Q: The target is adenylate kinase from the Patescibacteria group: MQQPLVYTLLGRAGCGKGTQAKLLAEKFGLFYIGSGELLRNLADQNNFTGQKTATVLKTGELVPSSLVSMLWLNYLETIKQKNSADFKGIIFDGSPRKIEEAHLLEEALNWYEWDKNFKAVYVEISREEAFNRLTSRRQCKQCGRVIPYVDEYKNLTQCDKCGGELIVRQDDTPAAINQRLDLFDEEVMPVIEYFDKKEVLARVNGEQGIEEVRREILSKI
The starting minibinder has 63 residues: SKKEIYLEIREAVKEKTSLEEIRRVGSNAIGSYRGVAALEFLYKVNTKQEALDFIQKLADKED

Computed backbone of the complex, before any changes:
């Protein structure tokens, strides 16, 4: 049965889920939906929502489920309207972040008839590893590309996409990092446990090189 | 620069022949830099030329 693939990658900030999600999207021809990228773009708007979103992201707190879900739900509706016989599926990066969002996602997938091949992938790293990676990762000042602190990316002296200057991310202060790690334990771990109980979760060791993580994901999905 | 990135995205999209590929490749690539623009791209683009023009506008907005 040729049903669309739907994946979501979950894990602590710094676990490499964005890198892996993009690799899977390329391999399987999937639409990529990155909640962090959607929110950072929203935070750049010169209006009430943009300014408030920017403040929330700086502290490491979660933007409300209503706002983030509105963005990815609109994405799903647009994909469904533009869908063709060649549509292969979707991969989420960073959503759902709470049980409420997991229920919304399941409801949406059922409505669009994309619920048959849903799988969540938990890219697991320790809290200490996440903290080390987040305090060490860089971002391109020019194009905004996030440079993960793994493998050969540790050695970059300039952006590998545009050549721009690499800086420490503004929201990667120790206080904001600890807040994001606390929120993962409090809000995202219940989502992971929920998907595990539904037997739609794959667990992957994220404390490996990028290629090794990719191979382990592929072996379990 | 961000302008150069958008011009690279435009070239990658130019290589595609199916509308599904154009929408997917374009929206995925734009989304790495401007997620809300990626949604707008996916919604508005119905032809290859529209995709190329949309991405060119993004490039032109960068100084």
């Amino acid at each position: 049965m040729q049903q669309p693939l739907v994946y979501t990658l979950l894990g602590r900030a710094g676990c490499g889920k964005g890198t892996q999600a993009k690799l899977l999207a390329e391999k399987f021809g999937l639409f990529y939906i990155g909640s962090g990228e959607l929110l950072r773009n929203l935070a750049d708007q010169n209006n009430f929502t943009g300014q408030k979103t920017a403040t929330v992201l700086k502290t490491g707190e979660l933007v409300p489920s209503s706002l983030v879900s509105m963005l990815w739900l609109n994405y799903l509706e647009t994909i469904k309207q533009k869908n063709s016989a060649d549509f292969k599926g979707i991969i989420f990066d960073g959503s759902p972040r709470k049980i409420e969002e997991a229920h919304l996602l399941e409801e949406a997938l059922n409505w669009y008839e994309w619920d048959k091949n849903f799988k969540a992938v938990y890219v697991e790293i320790s809290r200490e590893e996440a903290f080390n990676r987040l305090t060490s990762r860089r971002q391109c000042k020019q194009c905004g590309r996030v440079i993960p602190y793994v493998d050969e990316y540790k050695n970059l002296t300039q952006c590998d996409k545009c050549g721009g200057e690499l800086i420490v991310r503004q929201d990667d202060t120790p206080a904001a990092i600890n807040q994001r790690l606390d929120l993962f334990d409090e809000e995202v771990m219940p989502v992971i446990e929920y998907f595990d109980k539904k037997e739609v979760l794959a667990r992957v060791n994220g404390e490996q090189g990028i290629e090794e993580v990719r191979r382990e994901i592929l072996s379990k999905i | 620069s961000k302008k150069e990135i958008y011009l690279e995205i435009r070239e990658a999209v130019k290589e595609k022949t199916s509308l599904e590929e154009i929408r997917r490749v374009g929206s995925n690539a734009i989304g790495s830099y401007r997620g809300v623009a990626a949604l707008e791209f996916l919604y508005k683009v119905n032809t290859k030329q529209e995709a190329l023009d949309f991405i060119q506008k993004l490039a032109d907005k960068e100084d």
Where do they meet?

A: Binder helices 2 and 3 lie against a target strand carrying F31 and Y32 and a target helix carrying Y75, T78 and K82. Binder helix 1 reaches the target's C143, K161 and C162. All structures here are predicted, and every binding outcome is computed from them rather than measured.

Q: What does R24Y do in binder helix 2?

A: It is expected to give a weaker binder. R24 hydrogen-bonds to the backbone of target G29 and lies along G29, L30 and F31. A rigid ring may not reproduce that reach, though the design has no reliable pose to confirm it.

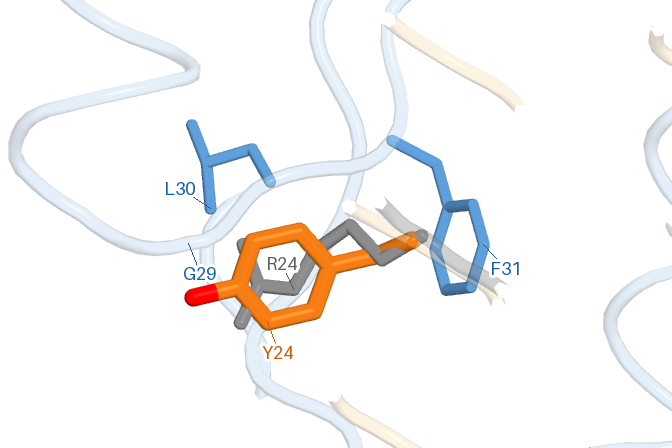
R24Y beside target G29, L30 and F31, with the old side chain gray, the new one orange and target residues blue. These views use one predicted model apiece and draw its polar contacts as dashes; a bond that most other predictions lack is treated as absent in the text.

Q: And E8D+E20Q?

A: Predicted binding is about the same, so the parent sequence stays. In helix 1, E8 only grazes target K161, and D8 finds no lasting partner. In helix 2, Q20 keeps the contact with target D86 and adds F31, N83, F87 and a hydrogen bond to the S84 backbone, without net benefit.

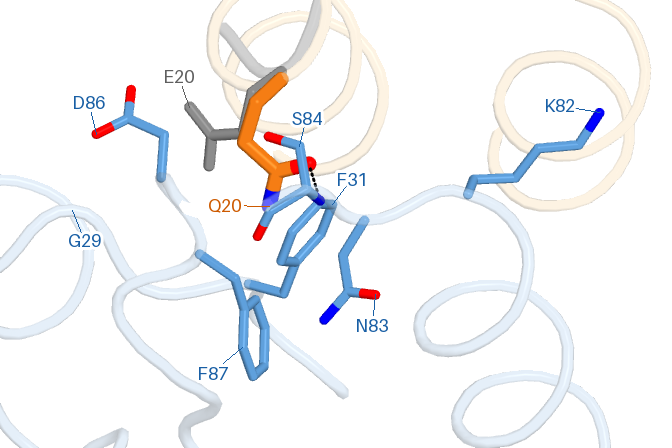
E20Q among target F31, N83, S84, D86 and F87.

Q: What about I5M in helix 1?

A: Expected binding is essentially unchanged. Isoleucine rests against target K161 and C162, while methionine, also hydrophobic, keeps only K161.

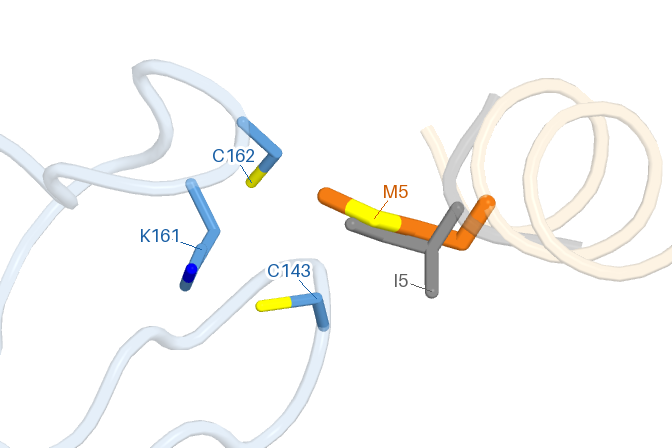
I5M near target K161 and C162.

Q: How does S27W+N46F fare?

A: This design is expected to be a much weaker binder, and its placement is uncertain. Tryptophan may be too large where S27 skims target F31 and Y75, and phenylalanine cannot make the hydrogen bond from loop residue N46 to target K82. Either change could be responsible.

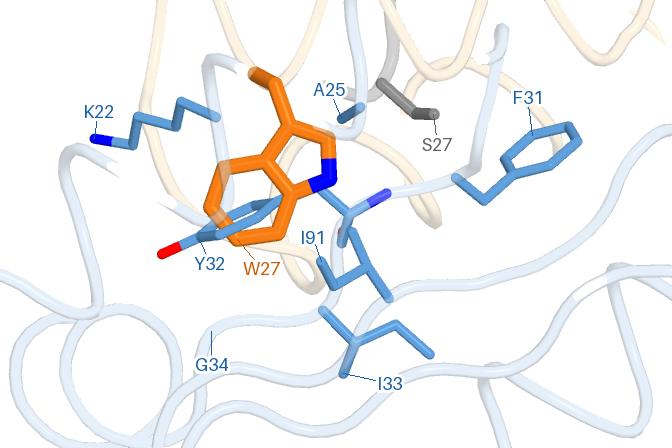
S27W overlaid on the parent pose, near target F31 and Y32.

Q: What happens with L42D in helix 3?

A: A far weaker binder is expected. L42 nestles among target F31, Y75, T78 and I79. No dependable pose emerges for aspartate, probably because burying a charge in this largely hydrophobic patch is costly.

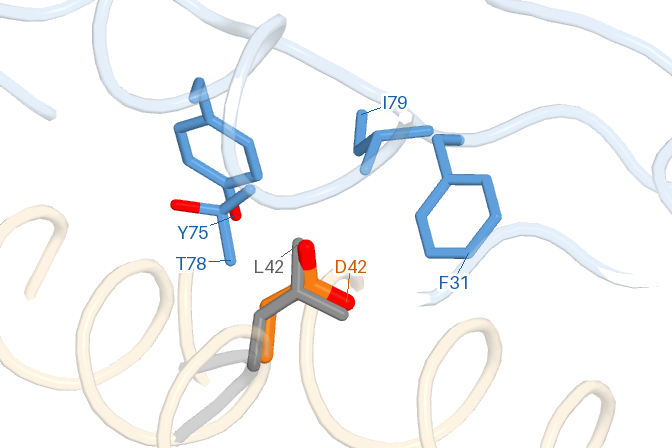
L42D overlaid on the parent pose, among target F31, Y75, T78 and I79.

Q: And R24H+N28H?

A: That is expected to be a much weaker binder, with no trustworthy pose. In the parent sequence, R24 hydrogen-bonds to the target backbone at G29, and N28 does so at L30 and Y32. Histidines may miss that geometry, but their separate effects are unknown.

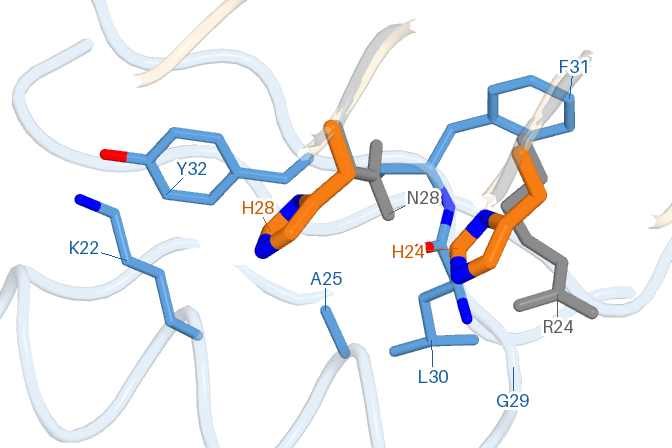
R24H+N28H overlaid on the parent pose, along target G29 to Y32.

Q: What does E8W+R24I give?

A: The prediction is a weaker binder that cannot be placed reliably. E8 has little contact to lose, whereas isoleucine cannot supply R24's side-chain hydrogen bond to target G29. That is a plausible cause, although tryptophan may contribute.

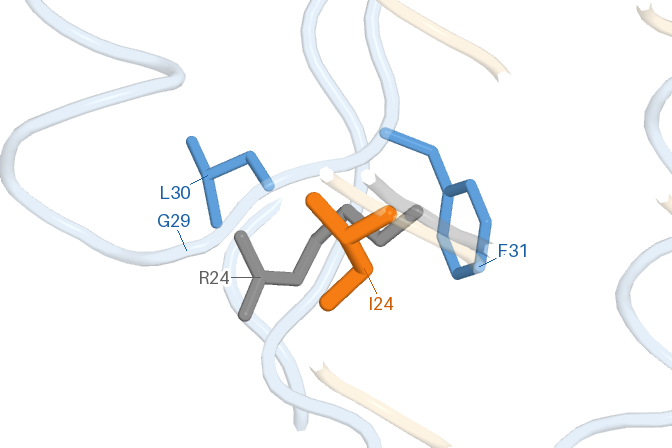
R24I beside target G29, L30 and F31.

Q: How about G35K, at the start of helix 3?

A: It is expected to bind more weakly. G35 sits lightly against target E37, L38, N41 and Y75. Lysine's placement is unresolved, but a long side chain may lack room there.

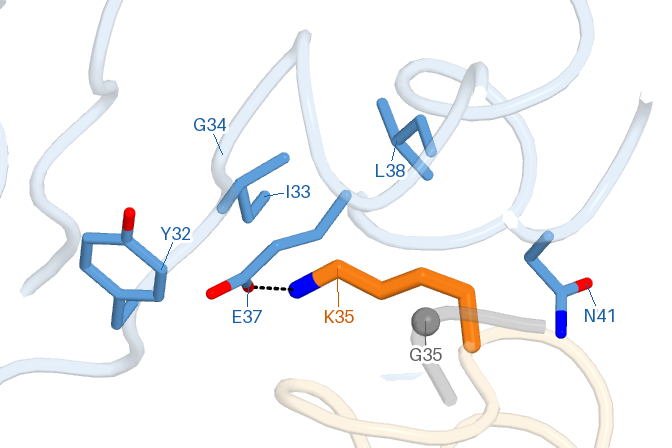
G35K near target E37, L38 and N41.

Q: And R24H+L39A?

A: Expect a much weaker binder, again without a settled pose. Besides replacing the arginine that reaches target G29, the design trims the helix 3 leucine lying against target N74 and Y75. Both losses may matter.

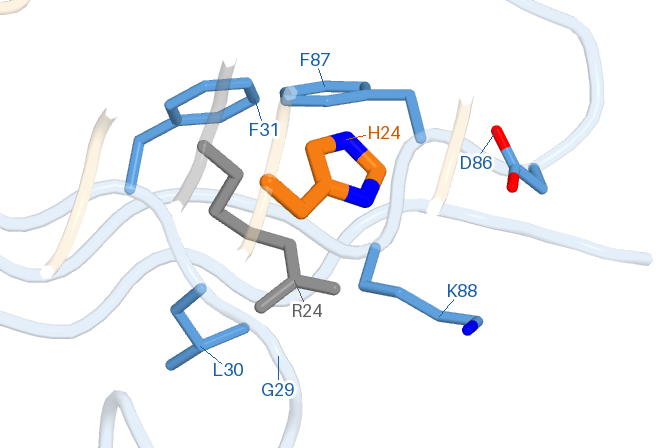
R24H near target G29, L30 and F31.

Q: What does I5R do?

A: It is expected to make a far weaker binder. The isoleucine against target K161 and C162 gives way to a positive charge, and no clear pose results. Repulsion from K161 could explain why arginine is costly where methionine is tolerated.

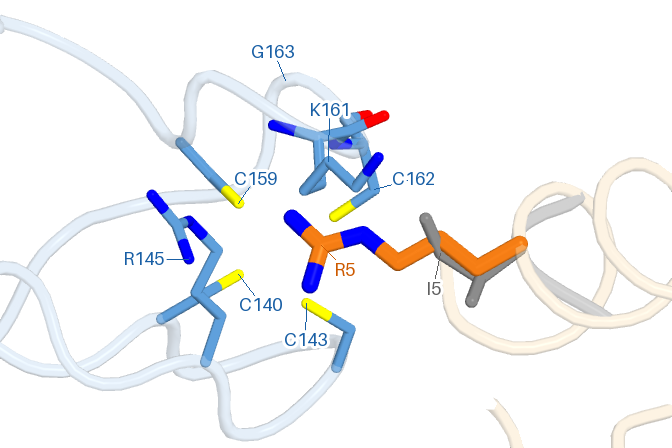
I5R overlaid on the parent pose, near target C143, R145, K161 and C162.

Q: What about R23L in helix 2?

A: This design is expected to be a stronger binder and becomes the parent sequence. R23 hydrogen-bonds to the backbone of target K82 but brings like charges together. Leucine lies against target F31 and K82, presumably relieving that repulsion. The binder backbone also gains hydrogen bonds, from G35 to target Y75 and from L42 and V45 to K82, while L42 loses touch with target T78.

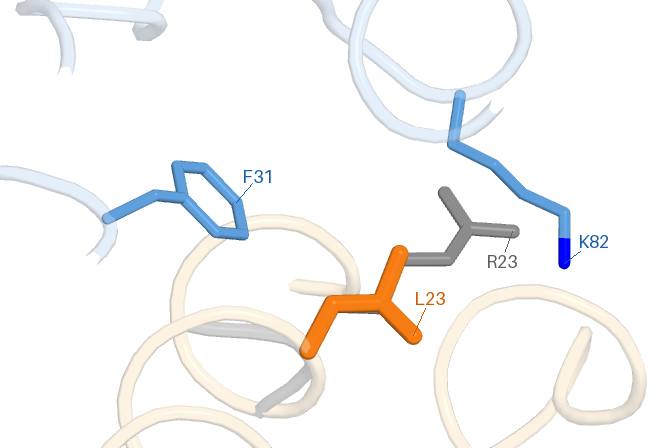
R23L beside target F31 and K82.

Q: How does L42F compare with that parent sequence?

A: It is expected to bind about equally well and is not kept. Phenylalanine retains leucine's contacts with target F31, Y75 and K82 and adds T78 and I79. Losses elsewhere, including binder G35's bond to Y75, may offset this.

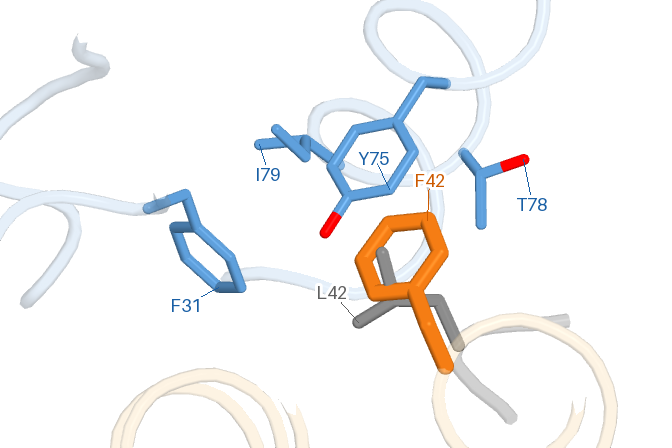
L42F among target F31, Y75, T78 and I79.

Q: And G31R+G35Q?

A: A much weaker binder is predicted, with no reliable placement. G31 in helix 2 brushes target E37, and G35 bonds through its backbone to target Y75. Long side chains may crowd this close approach.

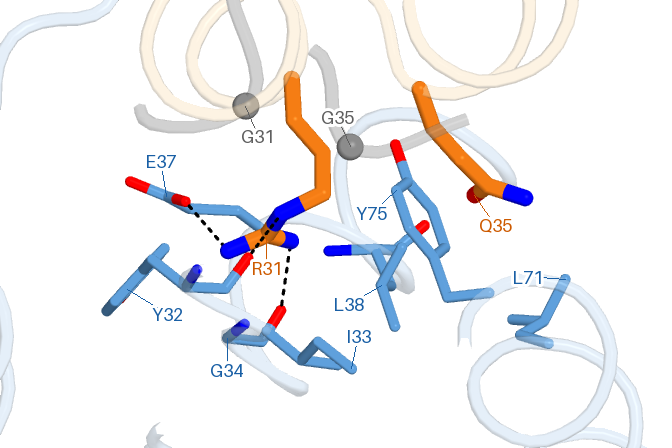
G31R+G35Q near target Y32, E37, L38 and Y75.

Q: What does G35V do?

A: It is expected to yield a weaker binder. Valine touches target E37, L38, N41 and Y75, and its backbone bonds to N41 instead of Y75. However, binder V36 loses its bond to N41, and helix 1 loses contacts with target C143 and C162, suggesting that the added bulk shifts the binder.

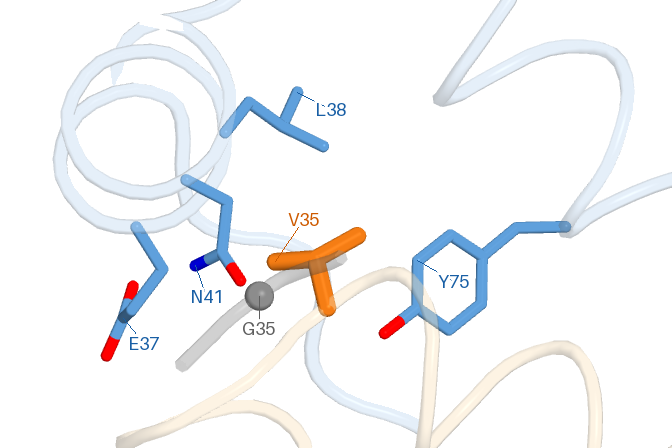
G35V among target E37, L38, N41 and Y75.

Q: How about S27I in helix 2?

A: Predicted binding stays level, and serine is retained. Isoleucine turns a glancing contact with target F31 into packing against F31 and Y75. Binder R34 gains a salt bridge to target D44, but G35 loses its bond to Y75, perhaps balancing the gains.

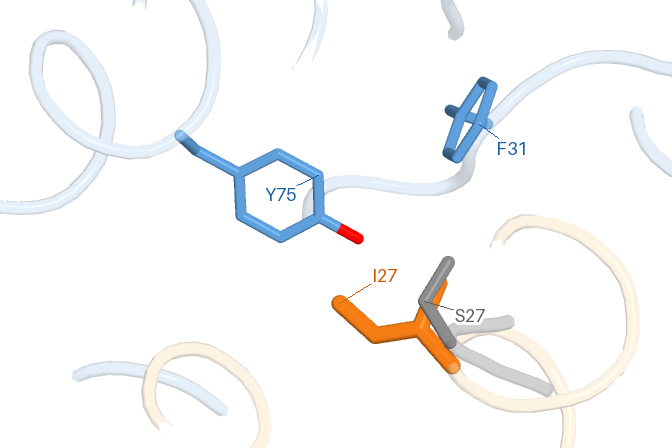
S27I beside target F31 and Y75.

Q: And G31A+Y43Q?

A: The pair is expected to make a much stronger binder, and both changes join the parent sequence. A31 rests on target Y32, where glycine only brushes E37. In helix 3, Q43 contacts target T78, replacing Y43's backbone bond to K82. Hydrogen bonds also form from binder S32 to target K22 and from the G35 backbone to target N41. Neither change can be credited alone.

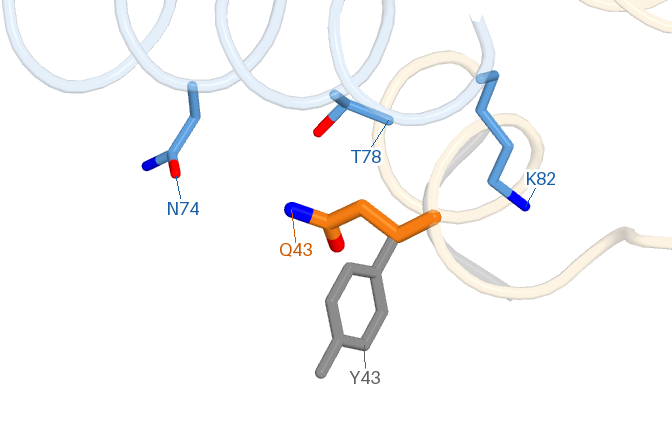
Y43Q near target N74, T78 and K82.

Q: What does E20K+A38Q give?

A: It is expected to be a far weaker binder. K20 adds a salt bridge and a hydrogen bond to the existing contact with target D86. In helix 3, A38 hardly reaches target Y75, whereas Q38 bonds to it and to the Y32 backbone. These gains do not explain the result, though binder R24's lost bond to target G29 might contribute.

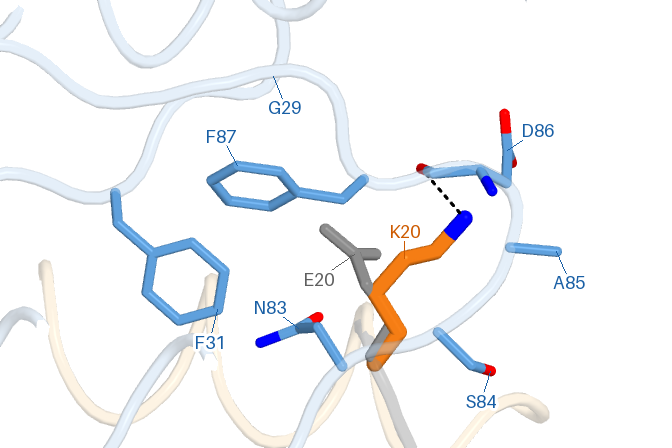
E20K near target S84, D86 and F87.

Q: What about R24K?

A: A weaker binder is expected. Lysine keeps arginine's bond to target G29 and its contacts with G29, L30 and F31, so the cause is not evident locally. It may lie in shifts elsewhere: binder L23 leaves target F31, and G35 loses its bond to target N41.

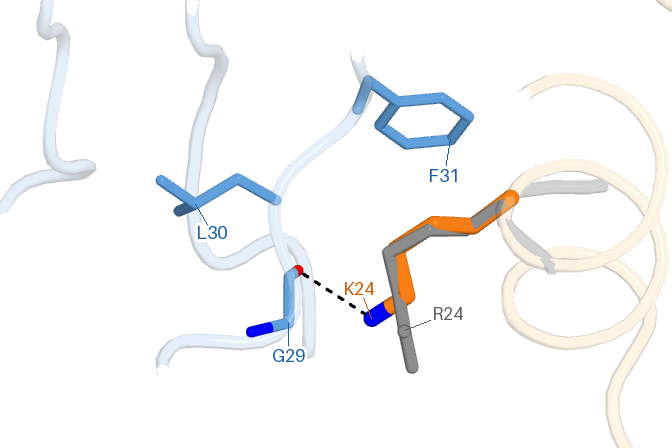
R24K beside target G29, L30 and F31.

Q: Which design comes out best overall?

A: R23L+G31A+Y43Q has a confidently predicted interface and is expected to be a much stronger binder than the start: SKKEIYLEIREAVKEKTSLEEILRVGSNAIASYRGVAALEFLQKVNTKQEALDFIQKLADKED

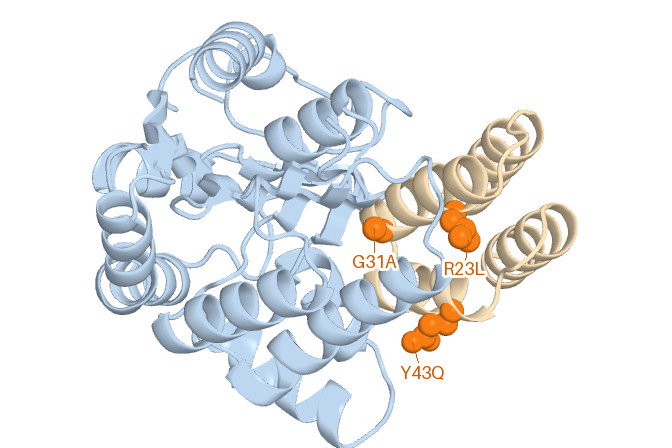
The final complex, with the target pale blue, the binder pale orange and the R23L+G31A+Y43Q side chains as orange spheres.

Q: So what does this target want from a binder?

A: The predictions favor R24 and N28 hydrogen-bonding to the target backbone from G29 to Y32, with hydrophobic L23, L39 and L42 covering the patch around target F31 and Y75. Phenylalanine also fits at binder position 42. Target K82 is best met by uncharged partners, namely L23, N46 and the binder backbone. The models also favor A31 together with Q43, and glycine at 35, whose backbone reaches target N41 and Y75.

They disfavor replacing R24, even with lysine, and putting aspartate at 42, arginine at 5 or bulk at 35. Extra contacts alone do not ensure stronger predicted binding, particularly when existing hydrogen bonds are lost.